How can a small protein hold on to a surface that is part oily and part polar? This site mixes aromatic and aliphatic side chains with charged groups and amides, spread over helices, strands and loops. A binder must cover the oily parts while replacing the hydrogen bonds to water that it takes from the polar ones.

The target is a putative DNA-binding HNH endonuclease from Perisivirus Pr, possibly just one domain of it. All structures and outcomes here are computed, and none is measured.

Target sequence: MDYDCISKLIKYSPESGKLFWVKRDDVCKSWNTRYAGKEAFTATLNGYKYGKILGKNYYAHRIAWLIMNGEFADEIDHIDGNRSNNIYNNLRSVSHQNNMKKYNYAVKQ

Starting binder sequence: MVENEVLDELERFADEHFPDPEVRRKARRYAAKTRGRLSAERVTHALYKVLKDHQNSPQADPETYASFLAFIERQLARLRAAQ

Folding the sequences together gives this model.
Amino acid sequence: MDYDCISKLIKYSPESGKLFWVKRDDVCKSWNTRYAGKEAFTATLNGYKYGKILGKNYYAHRIAWLIMNGEFADEIDHIDGNRSNNIYNNLRSVSHQNNMKKYNYAVKQ
Amino acid sequence: MVENEVLDELERFADEHFPDPEVRRKARRYAAKTRGRLSAERVTHALYKVLKDHQNSPQADPETYASFLAFIERQLARLRAAQ
Repeated sequence: MDYDCISKLIKYSPESGKLFWVKRDDVCKSWNTRYAGKEAFTATLNGYKYGKILGKNYYAHRIAWLIMNGEFADEIDHIDGNRSNNIYNNLRSVSHQNNMKKYNYAVKQ
Repeated sequence: MVENEVLDELERFADEHFPDPEVRRKARRYAAKTRGRLSAERVTHALYKVLKDHQNSPQADPETYASFLAFIERQLARLRAAQ
């Protein structure tokens, strides 16, 4: 699933770090009443926010990055160490080649 | 449109305040791309992408960061008021 698909289903607020369901014309009215405009990705796994899009599981921070940057990152670090804080300025893309930098290795989970 | 005014202000802020020429160049590129498909959401995304580019710059400084964050807050208020 790519940026064009996901951006039609999910809206991201970089200032709050939250993801929201977008109103859809291809679903029943009751789905839109229940979900459109409501926060998505509210479940947690090991402190990470996550959810399903079209039957597939995703971490919220990966979807947030895709929406902002047009592509998935290899790895995303939460700068403040709070895995649930997906404010855009708290997300940092890290390269596997650069993960030898001192502190990146020290905090790798 | 207020979205275009915000993008004009973004480009002006970048030219006047960011020390890193790569941050200035990317700000102009984000503004141009956003004008191609204009919306308050896409303008908001452009503002935060520029903030992150400055944050990641070796020439980043806390005063410019704080100034641009305050600039973003003012622009978000303008965008909300226009909705």

This 83-residue minibinder meets the target mainly through helix 3, with help from helix 4. Each variant is compared with the parent, the best design up to that point. Replacements are always in the binder.

## Alanine at 49

What happens on changing lysine 49 to alanine, in helix 3?

Result: Predicted binding is weaker, so the parent stays. Lys49 lies against the target's Met68 and hydrogen-bonds to its backbone, while the variant has no reliable placement. Alanine offers neither a long carbon chain nor an amine, so either loss could matter.

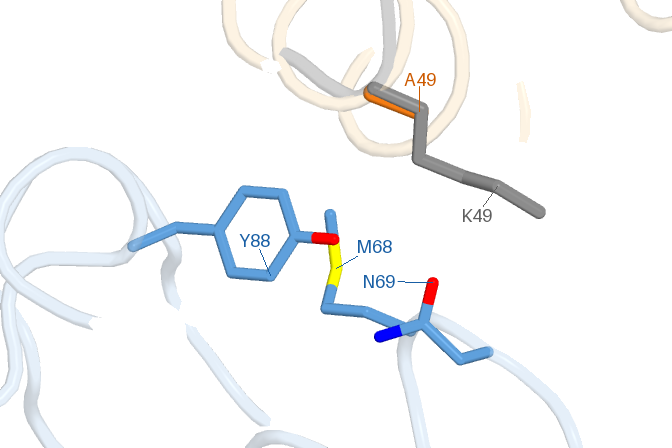
Lysine 49 to alanine, laid onto the parent's pose, with the old side chain gray, the new one orange and target Met68, Asn69 and Tyr88 blue. Here and below, any dashes link polar atoms that lie close in one sampled model; the description keeps to bonds found in a majority of the models.

## Positions 48, 49 and 65

What about tyrosine 48 to valine and lysine 49 to isoleucine in helix 3, with tyrosine 65 to asparagine in helix 4?

Result: The variant ranks lower and is dropped. In the parent, Tyr48 covers target Pro14 and Glu15, Lys49 holds Met68, and Tyr65 hydrogen-bonds to Asn89. Shorter side chains may fall short of these partners, but the variant's pose is uncertain and no single replacement can be blamed.

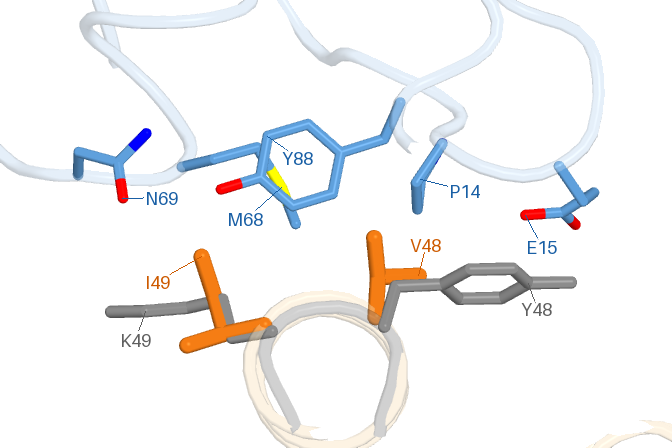
Tyrosine 48 to valine and lysine 49 to isoleucine, laid onto the parent's pose near target Pro14, Glu15 and Met68.

## Methionine at 45

How does histidine 45 to methionine, in helix 3, fare?

Result: It comes out behind in the prediction and is not kept. His45 rests against target Pro14 and Met68 and hydrogen-bonds to the backbone of Tyr12. With methionine, no dependable pose emerges, perhaps because an oily, flexible chain cannot stand in for a flat, hydrogen-bonding ring.

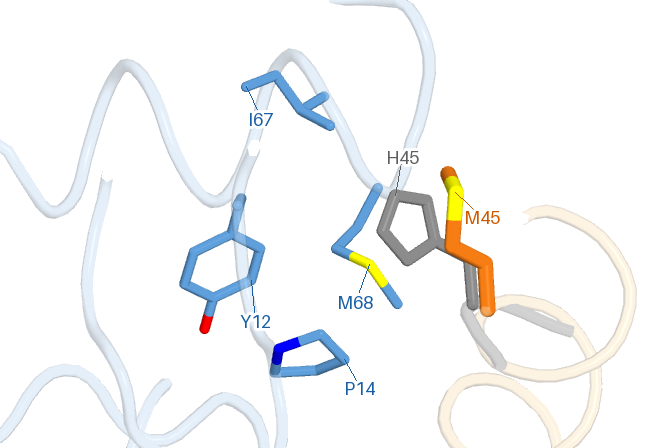
Histidine 45 to methionine, beside target Tyr12, Pro14 and Met68.

## Positions 52, 56 and 69

What follows from lysine 52 to histidine and asparagine 56 to tyrosine in helix 3, plus leucine 69 to alanine in helix 4?

Result: This variant is expected to be a stronger binder and becomes the parent. Lys52 touches target Tyr88 and bonds to the backbones of Tyr88 and Leu91. His52 keeps the Leu91 bond and nestles against Trp65 and Tyr88. Where Asn56 has no lasting contact, Tyr56 meets Ile79 and Arg92 and bonds to the Asn89 backbone. Position 69 makes no lasting contact either way.

The pose shifts, and binder Gln55 now touches Asn89. The rings plausibly cover more surface, though the gain belongs to the replacements as a group.

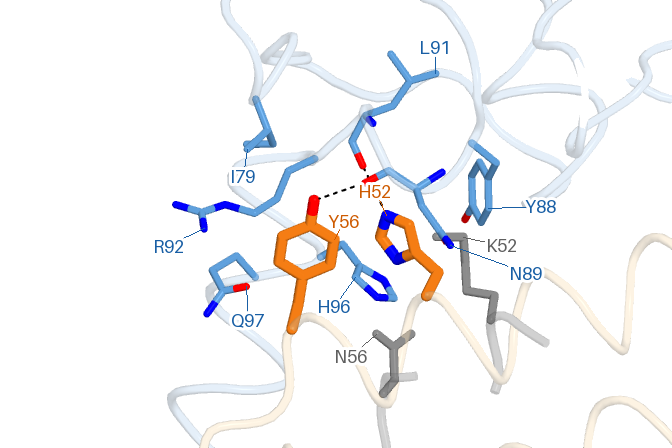
Lysine 52 to histidine and asparagine 56 to tyrosine, near target Ile79, Tyr88, Asn89, Leu91 and Arg92.

## Positions 21, 45 and 52

What if proline 21 to isoleucine, in helix 2, joins histidine 45 to isoleucine and histidine 52 to leucine?

Result: Predicted binding is far weaker, and the parent stands. Pro21 has no regular target partner, but the histidines bond to the target backbone at Tyr12 and Leu91. Hydrocarbon side chains cannot do that, which may be why the variant finds no settled position.

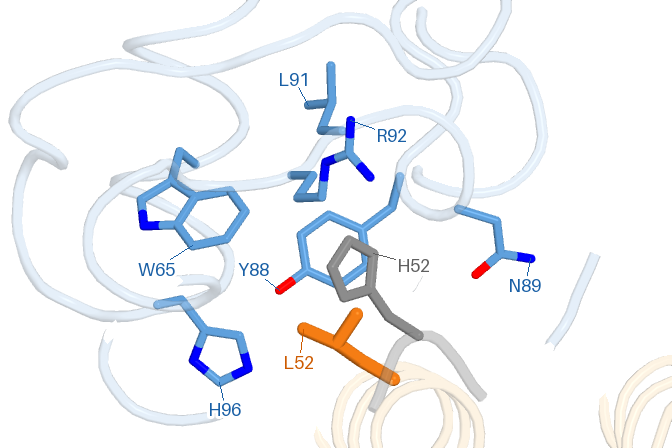
Histidine 52 to leucine, near target Trp65, Tyr88 and Leu91.

## Positions 23, 41 and 53

How about valine 23 to methionine in helix 2, with glutamate 41 to tryptophan and aspartate 53 to glutamine in helix 3?

Result: The combination ranks far lower and is discarded. Of the original residues, only Glu41 consistently touches the target, at Lys11. A bulky tryptophan might crowd that spot, but without a trustworthy pose the cause remains open.

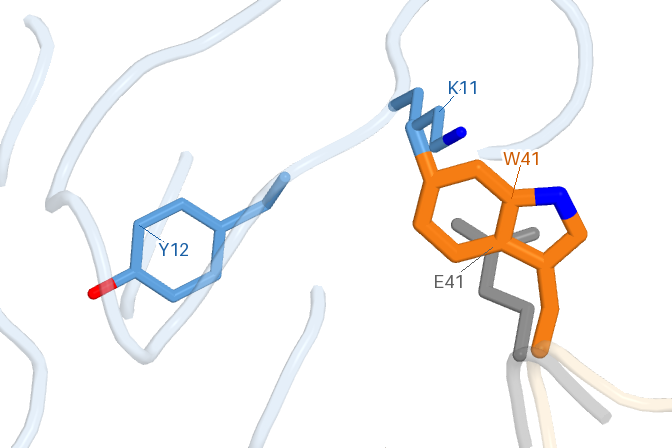
Glutamate 41 to tryptophan, beside target Lys11 and Tyr12.

## Serine at 51

What does leucine 51 to serine do in helix 3?

Result: It is predicted to be harmless but no real help, so leucine stays. Leu51 leans on target Asn89, whereas Ser51 hydrogen-bonds to it. An amide can take either kind of partner, and the new bond may simply offset the lost surface.

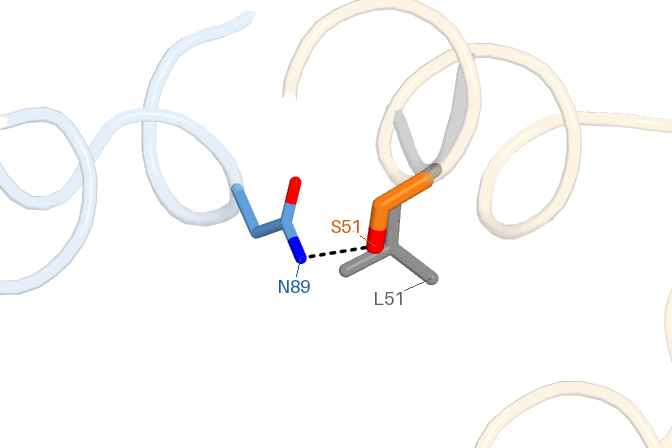
Leucine 51 to serine, beside target Asn89.

## Phenylalanine at 52

What comes of changing histidine 52 to phenylalanine?

Result: The variant is expected to be a much weaker binder and is set aside. His52 sits against target Trp65 and Tyr88 while bonding to the Leu91 backbone, and Phe52 yields no credible pose. Aromatic character alone seems insufficient, since this larger ring lacks nitrogens for hydrogen bonding.

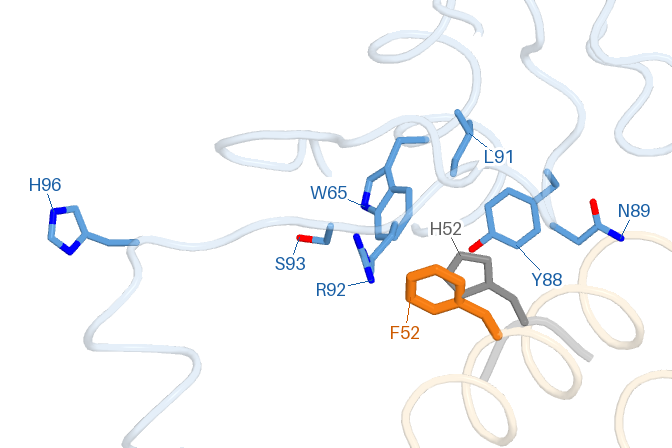
Histidine 52 to phenylalanine, near target Trp65, Tyr88 and Leu91.

## Phenylalanine at 49

And lysine 49 to phenylalanine?

Result: It falls far behind in the prediction, and lysine stays. Phenylalanine might suit the oily side chain of target Met68, but it cannot make lysine's bond to that residue's backbone. The pose becomes unreliable, as with alanine and isoleucine, suggesting that nonpolar contact is not enough.

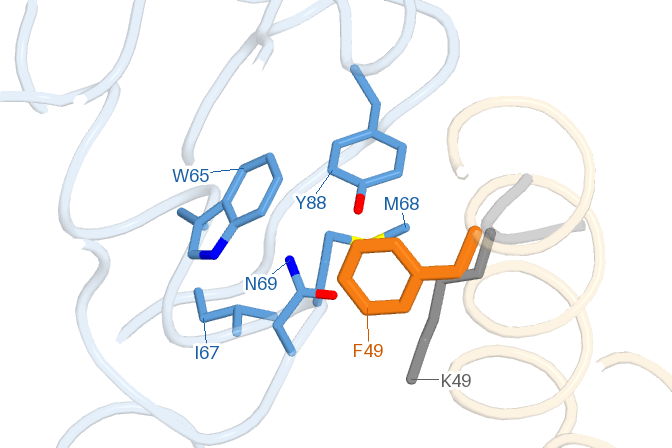
Lysine 49 to phenylalanine, laid onto the parent's pose near target Trp65, Met68 and Tyr88.

## Positions 22, 45 and 52

What happens with glutamate 22 to tryptophan in helix 2, histidine 45 to arginine and histidine 52 to glutamine?

Result: Together they are predicted to be very harmful, and none is kept. Glu22 has no persistent target contact. Arginine and glutamine could in principle supply the histidines' bonds to target Tyr12 and Leu91, yet no clear pose forms. Shape may matter too, although the effects cannot be separated.

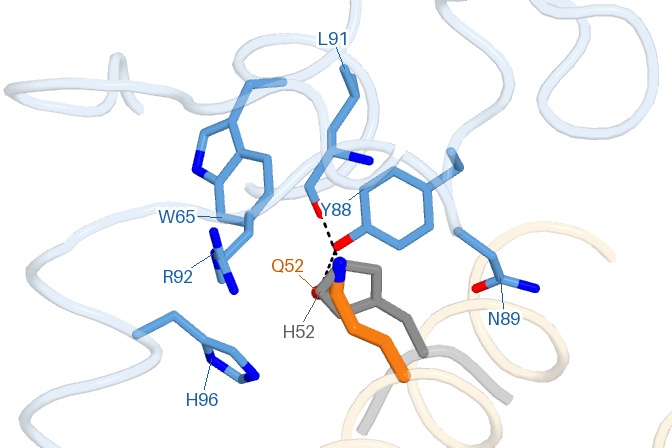
Histidine 52 to glutamine, near target Trp65, Tyr88 and Leu91.

## Phenylalanine at 56

What is the effect of tyrosine 56 to phenylalanine?

Result: Predicted binding is stronger, making this the new parent. The ring still lies against target Ile79 and Arg92, but the bond to the Asn89 backbone goes with the hydroxyl. Meanwhile, the backbone of binder His52 gains a bond to Asn89. The ring thus appears to be the useful part, and the hydroxyl dispensable here.

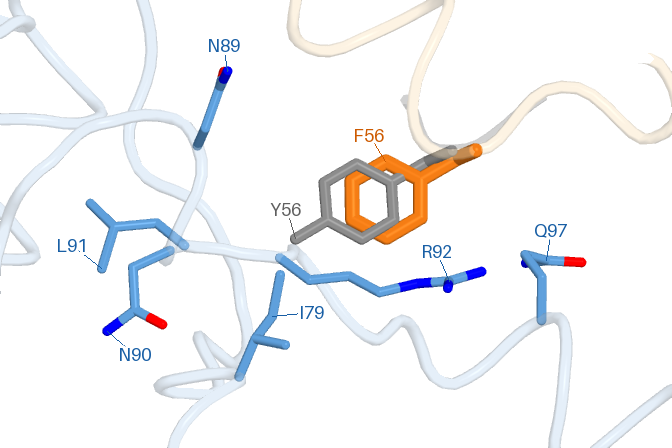
Tyrosine 56 to phenylalanine, near target Ile79, Asn89 and Arg92.

## Glutamate at 49

Where does lysine 49 to glutamate lead?

Result: The variant ranks much lower, leaving the parent in place. Here Lys49 touches target Met68 and Tyr88 and still bonds to the Met68 backbone. Glutamate, which gives no convincing pose, reverses the charge and cannot donate to a backbone carbonyl. A missing donor would fit every replacement tried at 49.

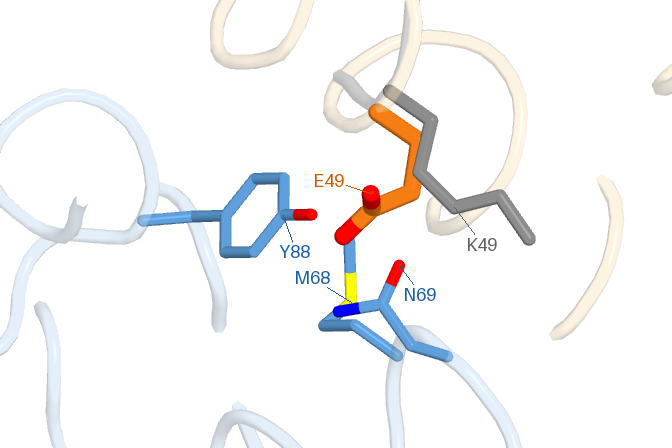
Lysine 49 to glutamate, laid onto the parent's pose near target Met68, Asn69 and Tyr88.

## Positions 48, 56 and 65

What about tyrosine 48 to histidine, phenylalanine 56 to tyrosine and tyrosine 65 to methionine?

Result: This set comes out far behind in the prediction and is dropped. His48 still meets target Pro14 and Glu15. Tyr56 keeps Arg92, loses Ile79 and bonds to the Leu91 backbone. Met65 cannot make tyrosine's bond to Asn89, and the His52 backbone also lets go of that residue. A looser hold around Asn89 and Ile79 may explain the decline, but no replacement is isolated.

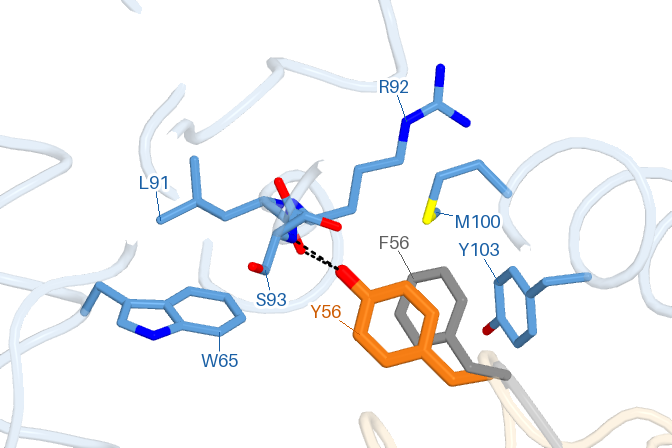
Phenylalanine 56 to tyrosine, with the parent laid onto the new pose, near target Trp65, Leu91 and Arg92.

## Glutamine at 52

How does histidine 52 to glutamine fare alone?

Result: Predicted binding is much weaker, so histidine remains. In this parent, His52 touches target Tyr88 and Asn89, bonds to Asn89 through its own backbone, and bonds to the Leu91 backbone. Glutamine leaves the placement unresolved. Since it can donate hydrogen bonds, as histidine and the original lysine do, the donor's reach and orientation probably matter.

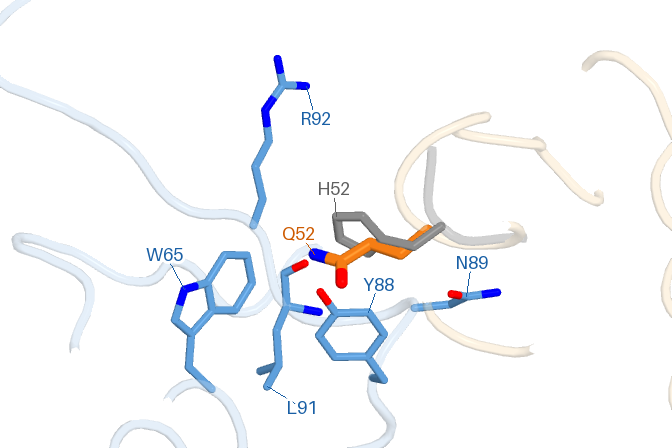
Histidine 52 to glutamine, laid onto the parent's pose near target Tyr88, Asn89 and Leu91.

## Positions 48, 52 and 54

What if tyrosine 48 to tryptophan, histidine 52 to glutamine and histidine 54 to tyrosine, all in helix 3, come together?

Result: The variant ranks far lower and is not kept. It adopts a different pose. Trp48 leaves target Pro14 and Glu15 for Tyr3, Met68, Asn69 and Gly70, with hydrogen bonds to Tyr3 and Asn69. Gln52 abandons the Leu91 region for the backbones of Ser7 and Ile10, while position 54 still has no stable contact. The new contacts apparently do not repay those lost.

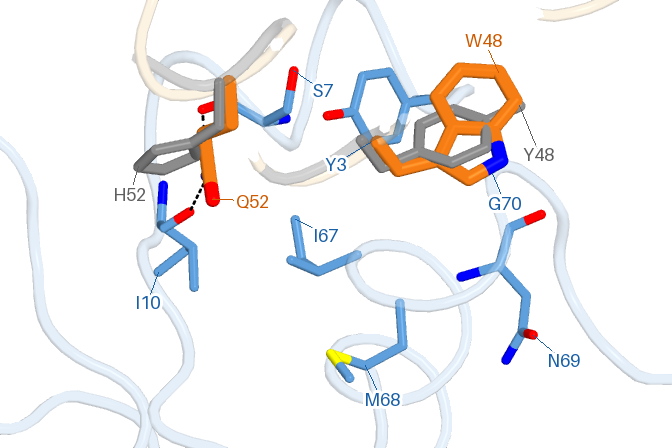
Histidine 52 to glutamine and tyrosine 48 to tryptophan, with the parent laid onto the new pose, near target Tyr3, Ser7, Ile10 and Asn69.

## Lysine at 59

What does glutamine 59 to lysine do, in the loop after helix 3?

Result: It is predicted to be helpful and is carried forward. Neither side chain makes lasting contact with the target, and the bond from the binder's His52 backbone to target Asn89 disappears. The contacts do not explain this gain.

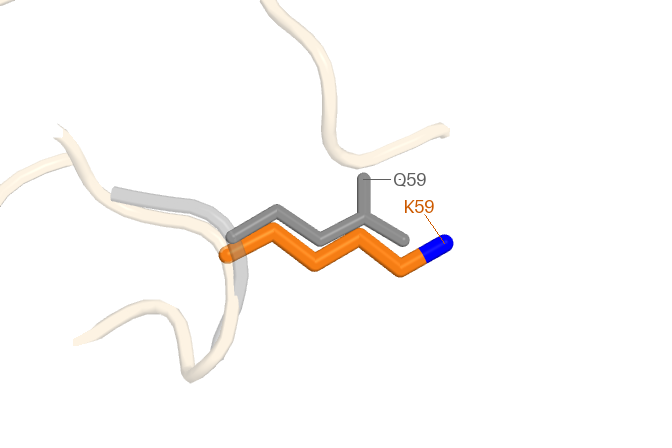
Glutamine 59 to lysine, with the parent laid onto the new pose and no target residue near enough to draw.

## Positions 1, 41 and 56

What follows from methionine 1 to serine at the chain's start, glutamate 41 to glutamine and phenylalanine 56 to tyrosine?

Result: The variant comes out ahead in the prediction, and all three are kept. Position 1 has no regular contact before or after. Gln41 touches target Lys11 as glutamate does, but without the charge. Tyr56 retains Ile79 and Arg92 and regains its bond to the Asn89 backbone. Because removing that hydroxyl is favored when tested alone, its return cannot be assumed to cause the gain.

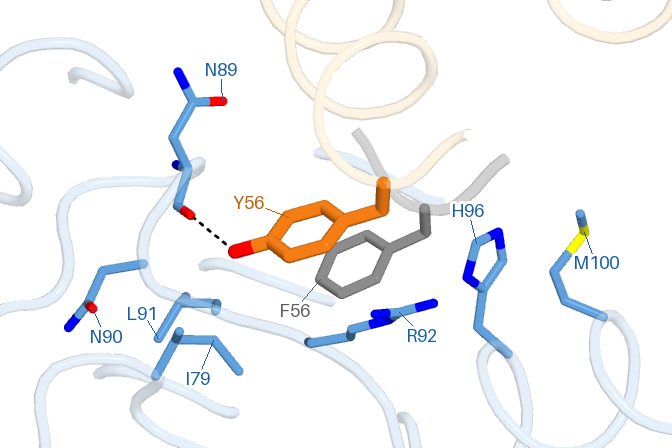
Phenylalanine 56 to tyrosine, near target Ile79, Asn89 and Arg92.

## What this target wants

That last variant is the best overall. It ranks far higher than the start, with a confidently predicted interface, and carries Ser1, Gln41, His52, Tyr56, Lys59 and Ala69.

Final binder sequence: SVENEVLDELERFADEHFPDPEVRRKARRYAAKTRGRLSAQRVTHALYKVLHDHQYSPKADPETYASFAAFIERQLARLRAAQ

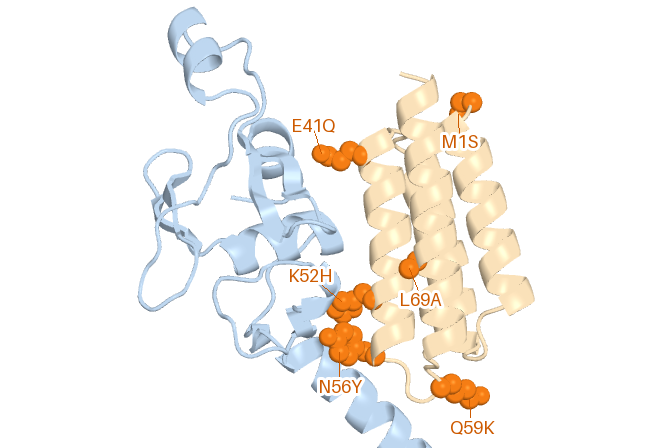
The final complex, with the target pale blue, the binder pale orange and side chains that differ from the start as orange spheres.

The predictions favor a helix whose side chains lie against the target's nonpolar groups while hydrogen-bonding to its backbone. Binder His45, Lys49 and His52 do this, bonding to target Tyr12, Met68 and Leu91 respectively, and every replacement tested alone for these residues ranks lower. Position 56 suits an aromatic ring, tyrosine or phenylalanine, against target Ile79 and Arg92.

Around this core, binder Tyr48 covers target Pro14 and Glu15, and Tyr65 bonds to Asn89. Both seem worth keeping, though neither is tested alone. Binder Gln55 also holds Asn89, Arg42 bonds to Tyr3, and Gln41 touches Lys11. Position 51 accepts leucine or serine.

The predictions argue against purely oily side chains at 45, 49 and 52, against a negative charge at 49, and against assuming that another donor, such as glutamine at 52, can do histidine's job.